# Nanobody side chains at the surface of a PaaI family thioesterase

Target, a PaaI family thioesterase from Cellvibrionales: MMNPESFNKDDQDNLPGLLGIKVLEVGKSRLVAKLDVTRKHMAINGYLHAGSVISLADSSAGYGCMANLPEDATGFTTIEIKSNLLGTVTKGTVRCVASCIHSGRTTQIWECEVISEDSKKMLAKFSCTQLILYR

Starting nanobody (VHH): QVQLVESGGGLVQAGGSLRLSCAASGSITSANIYGWYRQAPGKQRELVAAITSDGTTKYADSVKGRFTISRDNAKNTVYLQMNSLKPGDTAVYYCNLRLFRGSLVDRYWGQGTQVTVSS

In silico complex, binder last:
């Protein structure tokens, strides 16, 4: 499988790196990532910004799809995302587990569970559809 | 822009060994897969071996136990150690690189290096 640190290095100067998103595990049909919450992840109301949570989940599903593309694919594009925001934190580490629930020739569907490492509470459930591209 | 340059091909007697090298230059992402392919006269190009960024390898059945793929990430170079060579291994050997650039996959091929195994 792809090395987690390859993803982290390649994106260190892009949005995932800006947000401190780190891939921890790359598996078949599964990927684990995290971020450590800082003030820059927060909304003005003192809660974790929804965009920080969605960015972690979207990145995790994207990395999962990259690592699990069909051999003849030329890439993918995200055509749908949905996220239910169910909880929040003000500090600590947030973990995302992305799982591939459907992998066809032209589409993959990934779901993510975003949890607080400290409290184990669910912060979000996320789903997306990736359209697989060919020449 | 990425360029791949193969080296190490040549003429060798059956039972001998060769080591192929492929140096990649240009803008290379860390998430990538190197591969060696070969094409004998009158045959389709076939995968010989592949290696991912974590070092996971895959081999064609015809070369398992005889060929070893390896990589040096610091030099952006992939190698194919070919032992116990047979006349049936005669082919042009091509280096391949798949680069993952976010949601896109770019593919590059080398020009190939001839390997000829004599009886």
């Amino acid at each position: 499988m792809m090395n987690p640190e390859s993803f982290n290095k390649d994106d260190q100067d892009n949005l995932p790196g800006l947000l401190g998103i780190k891939v921890l595990e790359v598996g078949k049909s599964r990927l684990v990532a995290k971020l450590d919450v800082t003030r820059k992840h927060m909304a003005i109301n003192g809660y974790l910004h929804a965009g920080s949570v969605i960015s972690l989940a979207d990145s995790s599903a994207g990395y999962g799809c990259m690592a699990n593309l069909p051999e003849d694919a030329t890439g993918f594009t995200t055509i749908e995302i949905k996220s239910n925001l169910l909880g929040t934190v003000t500090k600590g580490t947030v973990r995302c587990v992305a799982s591939c629930i459907h992998s066809g020739r032209t589409t993959q569907i990934w779901e993510c569970e975003v949890i607080s490492e400290d409290s184990k509470k669910m912060l979000a459930k996320f789903s997306c559809t990736q359209l697989i591209l060919y020449r | 822009q990425v360029q791949l340059v193969e080296s190490g091909g040549g003429l060798v007697q059956a039972g001998g060994s060769l080591r192929l090298s492929c140096a990649a230059s240009g803008s290379i992402t860390s998430a990538n897969i190197y591969g060696w392919y070969r094409q004998a006269p009158g045959k389709q190009r076939e995968l010989v071996a592949a290696i991912t960024s974590d070092g996971t390898t895959k081999y064609a059945d015809s070369v398992k136990g005889r060929f070893t793929i390896s990589r040096d990430n610091a030099k952006n170079t992939v190698y194919l150690q070919m032992n116990s060579l047979k006349p049936g291994d005669t082919a042009v050997y091509y280096c391949n690189l798949r680069l993952f650039r976010g949601s896109l996959v770019d593919r590059y091929w080398g020009q190939g290096t001839q390997v000829t195994v004599s009886s």

The site spans the target's N-terminal loop (Met1 to Asn3), helical residues Ser6, Phe7, Lys9, Asp10 and Met66, a loop from Leu69 to Ala73, and a strand from Thr74 to Phe76. The binder's CDR1 and CDR2 face the N-terminal region, while CDR3 runs along the strand.

All structures and binding changes here are computational predictions, not observations. Numbering is sequential along each chain and follows no antibody scheme. Every edit is made in the binder, and each variant is compared with the parent sequence, the best design up to that point.

## The N-terminal region and the CDR3 strand

Thr56Leu replaces a CDR2 threonine that hydrogen-bonds to the backbone of target Met1. The variant shows poorer predicted binding. Leucine rests against Met1 but cannot make the bond, and binder Ser53 and Asp54 also lose their bonds to the target backbone. The hydroxyl may help hold this polar network together.

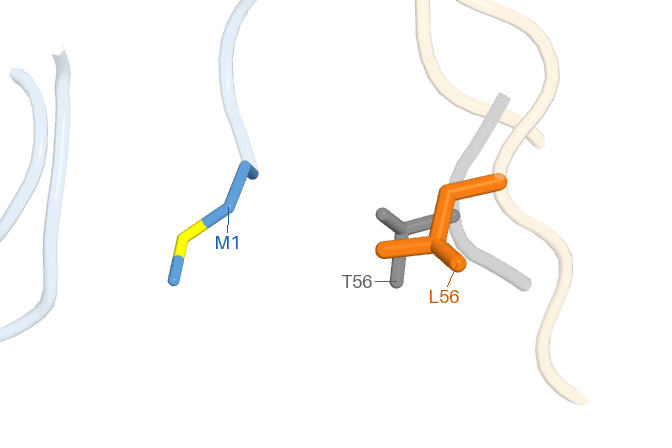
Thr56Leu beside target Met1, with the old side chain in gray, the new one in orange and target residues in blue. Only one of the repeated predictions is pictured each time, with dashes for its possible hydrogen bonds; the text counts only contacts that most of the models share.

Asn32Tyr enlarges a CDR1 residue that only grazes target Met2. This variant is dropped, as it is predicted to bind far worse. Tyrosine adds no direct contact. Binder Ser30 reaches target Lys9 and binder Arg98 forms a salt bridge with target Glu71, but Ser53 and Asp54 lose their backbone bonds, suggesting that the ring shifts the neighboring loops.

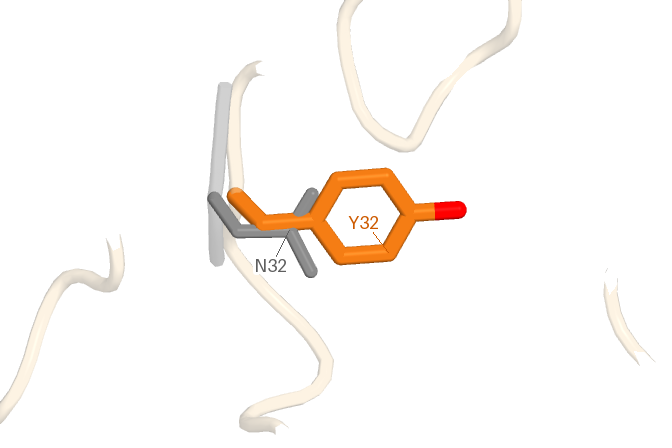
Asn32Tyr, with no target residue near enough to be drawn.

Thr56Asn and Arg98Lys together change the threonine bonded to target Met1 and a CDR3 arginine in slight contact with target Glu71. With both edits, the complex is expected to form less readily. Asn56 keeps the bond, Lys98 pairs with Glu71, and binder Thr52 meets target Met2. Ser53 and Asp54 again lose their backbone bonds, which may outweigh these gains, though neither edit can be singled out.

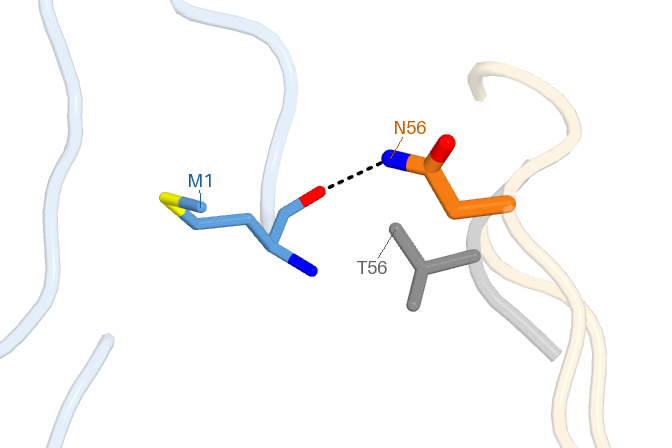
Thr56Asn beside target Met1.

Leu104Gly removes a CDR3 side chain that brushes target Thr74 and Gly75. The computed result is a large loss relative to the parent sequence. Glycine stays in light contact, and only the bond from binder Asp54 to target Met1 disappears. The contacts hardly explain so large an effect; glycine may make this stretch of CDR3 too flexible.

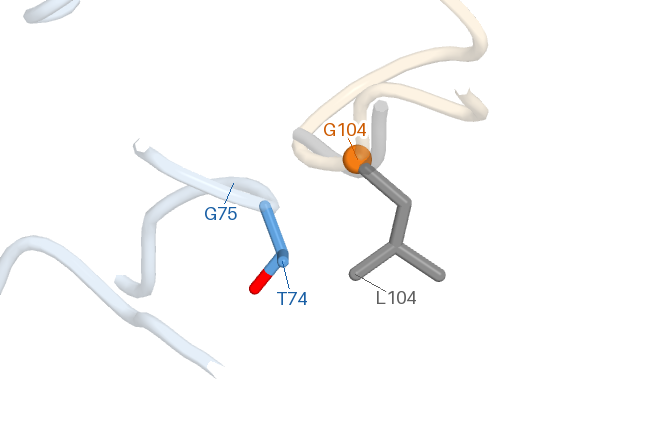
Leu104Gly beside target Thr74 and Gly75.

## The first helix and the Glu71 loop

Consider Ala31Pro, at a CDR1 alanine that lies against target Met2 and Phe7 and bonds through its backbone to Asp10. Predicted affinity is sharply lowered, and the complex cannot be modelled reliably. Proline lacks an amide hydrogen and restricts the backbone, so it probably cannot preserve the bond to Asp10.

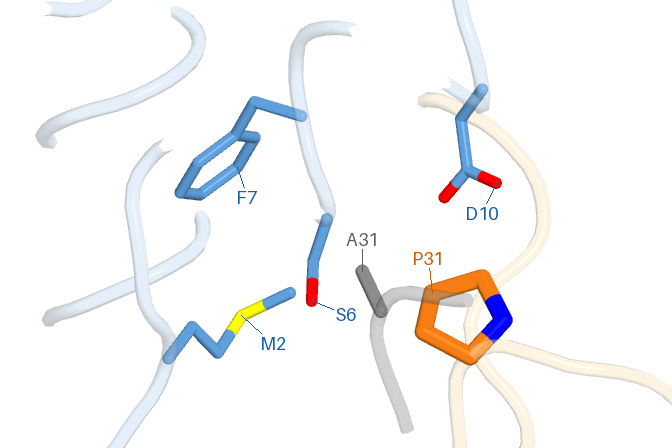
Ala31Pro with target Met2, Ser6, Phe7 and Asp10.

Ser53Ile replaces a CDR2 serine that hydrogen-bonds to target Ser6 and the backbone of Asn3. The variant shows much poorer predicted binding. Isoleucine makes neither bond and only skims those residues. Binder Ala31 also loses target Phe7, and binder Asp54 loses Met1. This position appears to need a polar group.

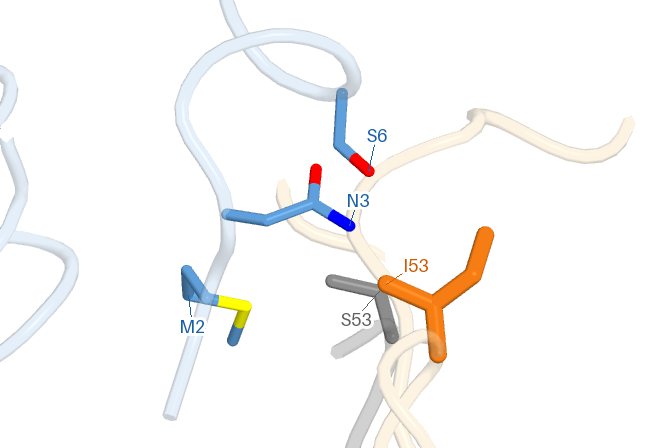
Ser53Ile with target Met2, Asn3 and Ser6.

Ala31Val adds two methyl groups to the alanine beside target Met2, Phe7 and Asp10. Predicted to bind better, this variant becomes the parent sequence. Valine retains alanine's contacts and adds target Ser6, while binder Arg98 gains a bond to the backbone of Glu71. A small branched side chain likely fills this largely nonpolar space more fully while leaving the backbone bond intact.

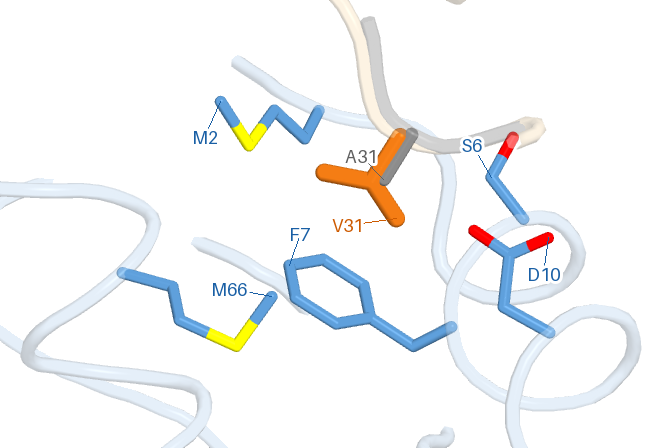
Ala31Val with target Met2, Ser6, Phe7, Asp10 and Met66.

Lys58Glu reverses the charge of a CDR2 residue in marginal contact with target Glu71. The complex is then predicted to form less readily. Glu58 has no lasting contact with the target. Even a loosely placed lysine may offer attraction to Glu71, which glutamate would turn into repulsion.

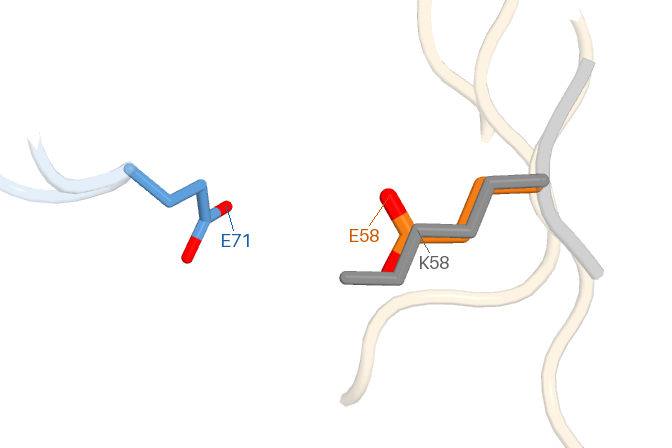
Lys58Glu near target Glu71.

Ser30Asn and Arg98Phe alter a CDR1 serine that hydrogen-bonds to target Ser6 and Asp10 and the arginine now bonded to the backbone of target Glu71. The predicted result is a large loss, with no dependable placement of the binder. Phenylalanine cannot replace arginine's hydrogen bond, but the asparagine may also contribute.

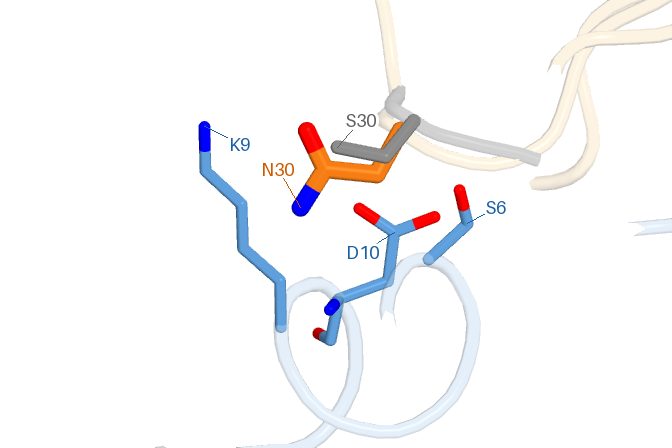
Ser30Asn with target Ser6, Lys9 and Asp10, the variant overlaid on the earlier design's pose.

Consider Val105Ala, at a CDR3 valine that leans on target Thr74 and shares a backbone-to-backbone hydrogen bond with it. Predicted affinity is raised, and the edit joins Ala31Val in the parent sequence. The backbone bond survives without the side-chain packing. Binder Arg98 gains bonds to the backbone of target Pro70 and Ala73, while binder Arg107 exchanges its Ala73 bond for a salt bridge with Glu71. The smaller residue seems to let both arginines settle against this loop.

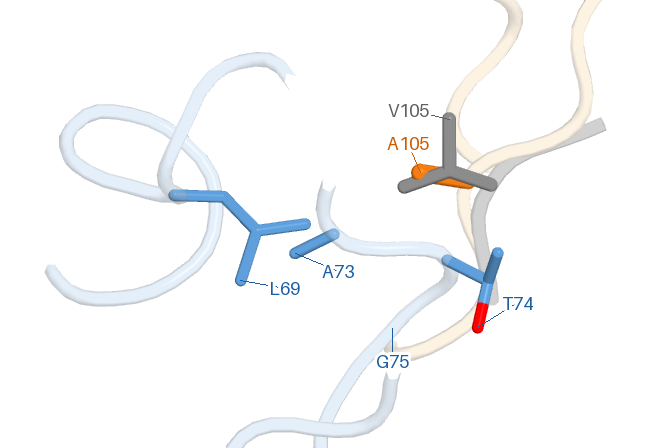
Val105Ala with target Leu69, Ala73, Thr74 and Gly75.

## The surroundings of Met1 and Met2

Val31Ile lengthens the valine, which in the current parent sequence contacts target Met2, Ser6, Phe7 and Met66 and bonds to Asp10. The variant shows poorer predicted binding. Isoleucine keeps most of these contacts but loses Met66, and binder Asp54 no longer rests against target Met1. The extra carbon probably exceeds the available room.

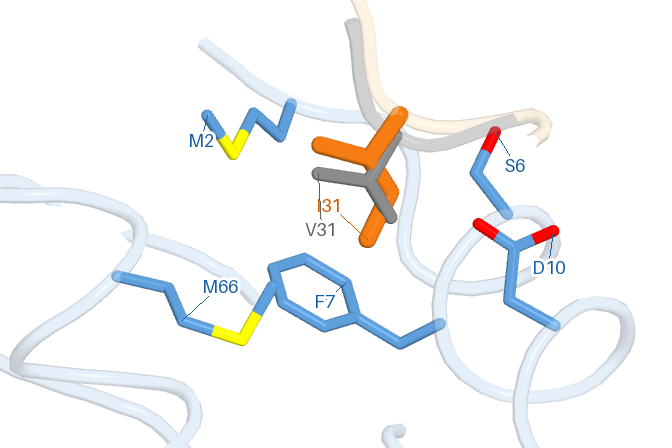
Val31Ile with target Met2, Ser6, Phe7, Asp10 and Met66.

Thr52Ala trims a CDR2 residue at the fringe of target Met1. The prediction is essentially no gain and no loss, so the parent sequence stands. Alanine makes similarly faint contact, suggesting that the threonine contributes little in this setting.

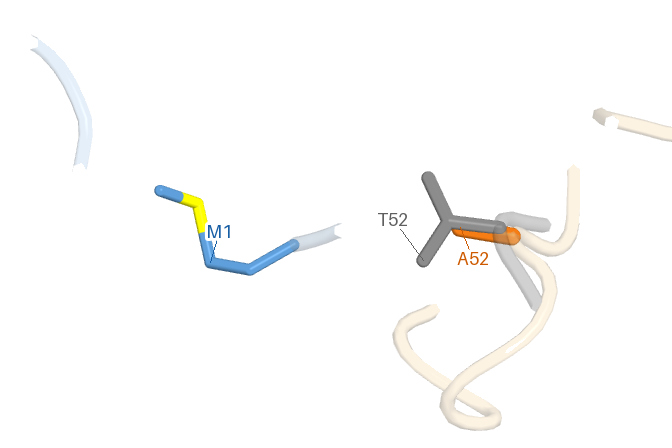
Thr52Ala beside target Met1.

Asp54Glu lengthens a CDR2 aspartate that lies along target Met1 to Asn3 and bonds to the Met1 backbone. It comes with Ser103Gly, at a CDR3 serine that contacts target Phe76 and bonds to its backbone through both main chain and hydroxyl. If the binder undergoes both edits, the complex is expected to form less readily. Glu54 adds a bond to the Met2 backbone, whereas Gly103 retains only the main-chain bond. Losing the serine side chain is a plausible cause, but the edits are not separated.

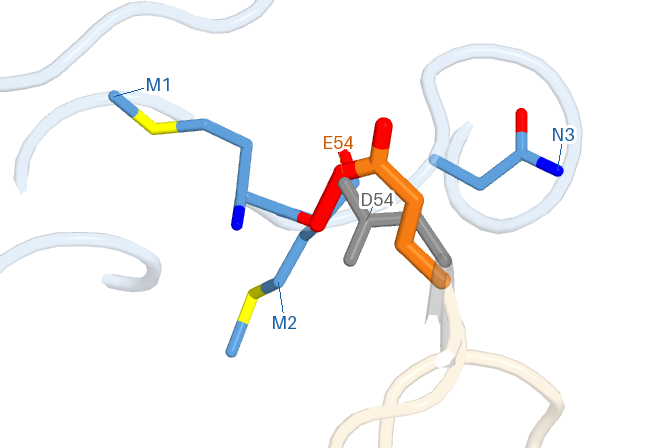
Asp54Glu with target Met1, Met2 and Asn3.

Val31Leu and Thr56Ser change the valine nestled among target Met2, Ser6, Phe7 and Met66 and the threonine bonded to target Met1. The computed result is a loss relative to the parent sequence. Leucine, like isoleucine, gives up Met66. Ser56 loses the Met1 bond despite keeping a hydroxyl, and binder Asp54 loses its own. Either crowding at position 31 or a looser CDR2 could be responsible.

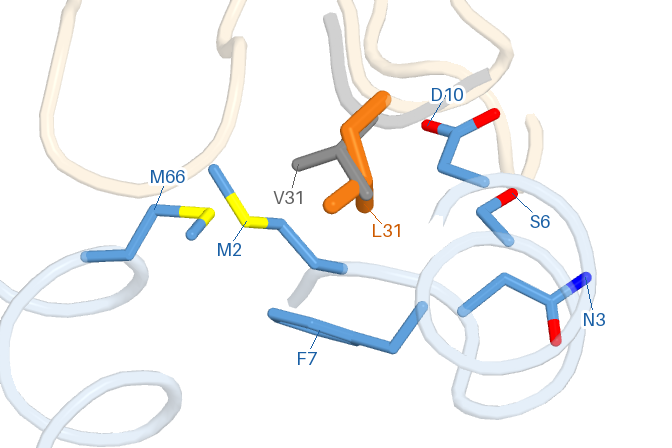
Val31Leu with target Met2, Asn3, Ser6, Phe7, Asp10 and Met66.

## Phe76, Asp10 and the Glu71 loop

Consider Gly102Leu with Ser103Met, at a CDR3 glycine lightly touching target Met66 and Phe76 and the serine bonded to Phe76. Predicted affinity is greatly lowered. Leu102 extends toward target Asp11 and Asn14 without firm contact. Met103 keeps the packing and main-chain bond but lacks the hydroxyl bond. That loss, or strain from replacing a loop glycine, may account for the result.

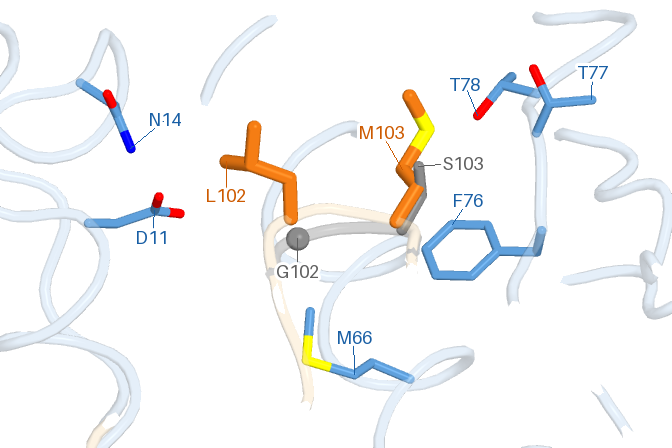
Gly102Leu and Ser103Met with target Asp11, Asn14, Met66, Phe76, Thr77 and Thr78.

Ser30Arg and Ser53Asp replace two serines, the first bonded to target Ser6 and Asp10 and the second to the backbone of target Asn3. The variant shows better predicted binding, and both edits enter the parent sequence. Arg30 lies along Ser6, Lys9 and Asp10, keeping the backbone bond to Asp10 and forming a salt bridge with it. Asp53 contacts target Met2 and Asn3 and bonds to Ser6 and the Asn3 backbone. Binder Phe100 loses contact with target Leu69. Both new side chains appear suited to their polar partners, so the credit cannot be assigned to one.

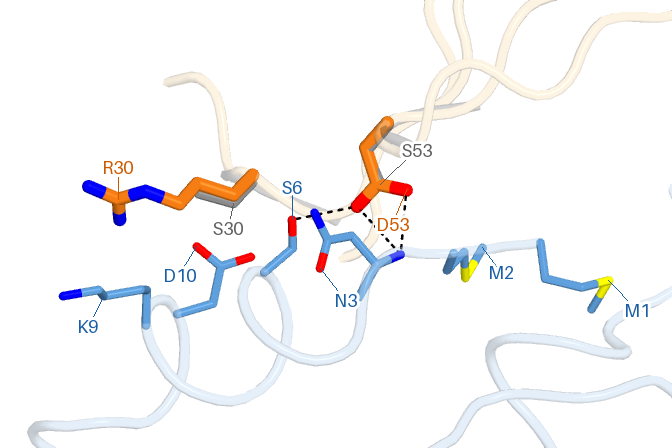
Ser30Arg and Ser53Asp with target Met1, Met2, Asn3, Ser6, Lys9 and Asp10.

Arg98Trp replaces the arginine that rests against target Glu71 and bonds to the backbone of Pro70, Glu71 and Ala73. This variant is dropped: it is predicted to bind far worse and yields no reliable model of the complex. A rigid, uncharged indole probably cannot reproduce the way arginine donates hydrogen bonds to several backbone carbonyls.

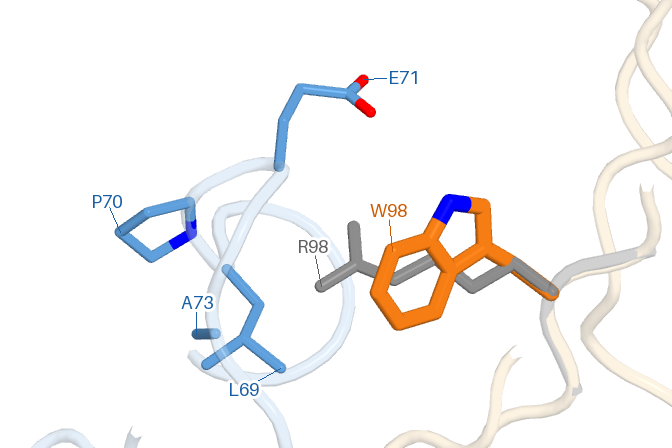
Arg98Trp with target Leu69, Pro70, Glu71 and Ala73, the variant overlaid on the earlier design's pose.

## The interface as a whole

The best design carries Ser30Arg, Ala31Val, Ser53Asp and Val105Ala. It is predicted to bind far better than the starting nanobody, and its interface is modelled with confidence.

Final nanobody: QVQLVESGGGLVQAGGSLRLSCAASGSITRVNIYGWYRQAPGKQRELVAAITDDGTTKYADSVKGRFTISRDNAKNTVYLQMNSLKPGDTAVYYCNLRLFRGSLADRYWGQGTQVTVSS

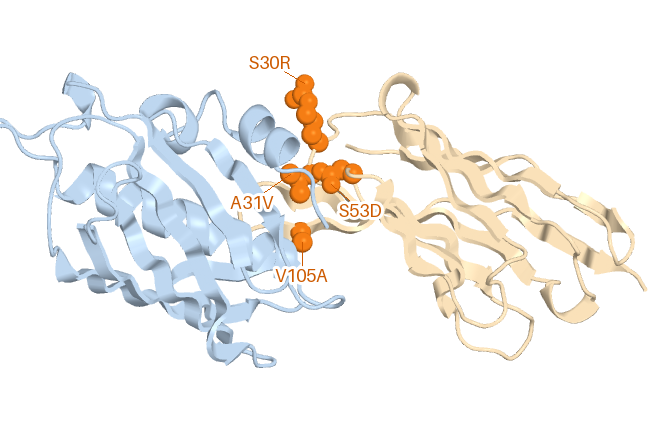
The final complex, with the target in pale blue, the binder in pale orange and side chains that differ from the start as orange spheres.

In CDR1, the predictions favor valine at binder position 31, against target Met2, Ser6 and Phe7, with its backbone free to bond to Asp10. In CDR2, they favor short polar side chains, with Asp53, Asp54 and Thr56 engaging the target's N-terminal backbone; position 52 tolerates alanine. Arg30, which pairs with target Asp10, is favored together with Asp53.

In CDR3, the predictions favor backbone pairing with target Thr74 and Phe76, using a small alanine at position 105 and retaining Gly102, Ser103 and Leu104. Binder Phe100 supplies nonpolar contact with target Met2 and Met66. Around target Glu71 they favor positive charge, chiefly Arg98 and Arg107, with Lys58 nearby.

The predictions disfavor proline or side chains larger than valine at binder position 31, tyrosine at 32, aliphatic replacements at 53 and 56, glutamate at 58, aromatic rings at 98 and glycine at 104. Even lightly contacting positions warrant care, since edits there can disturb hydrogen bonds elsewhere in the interface.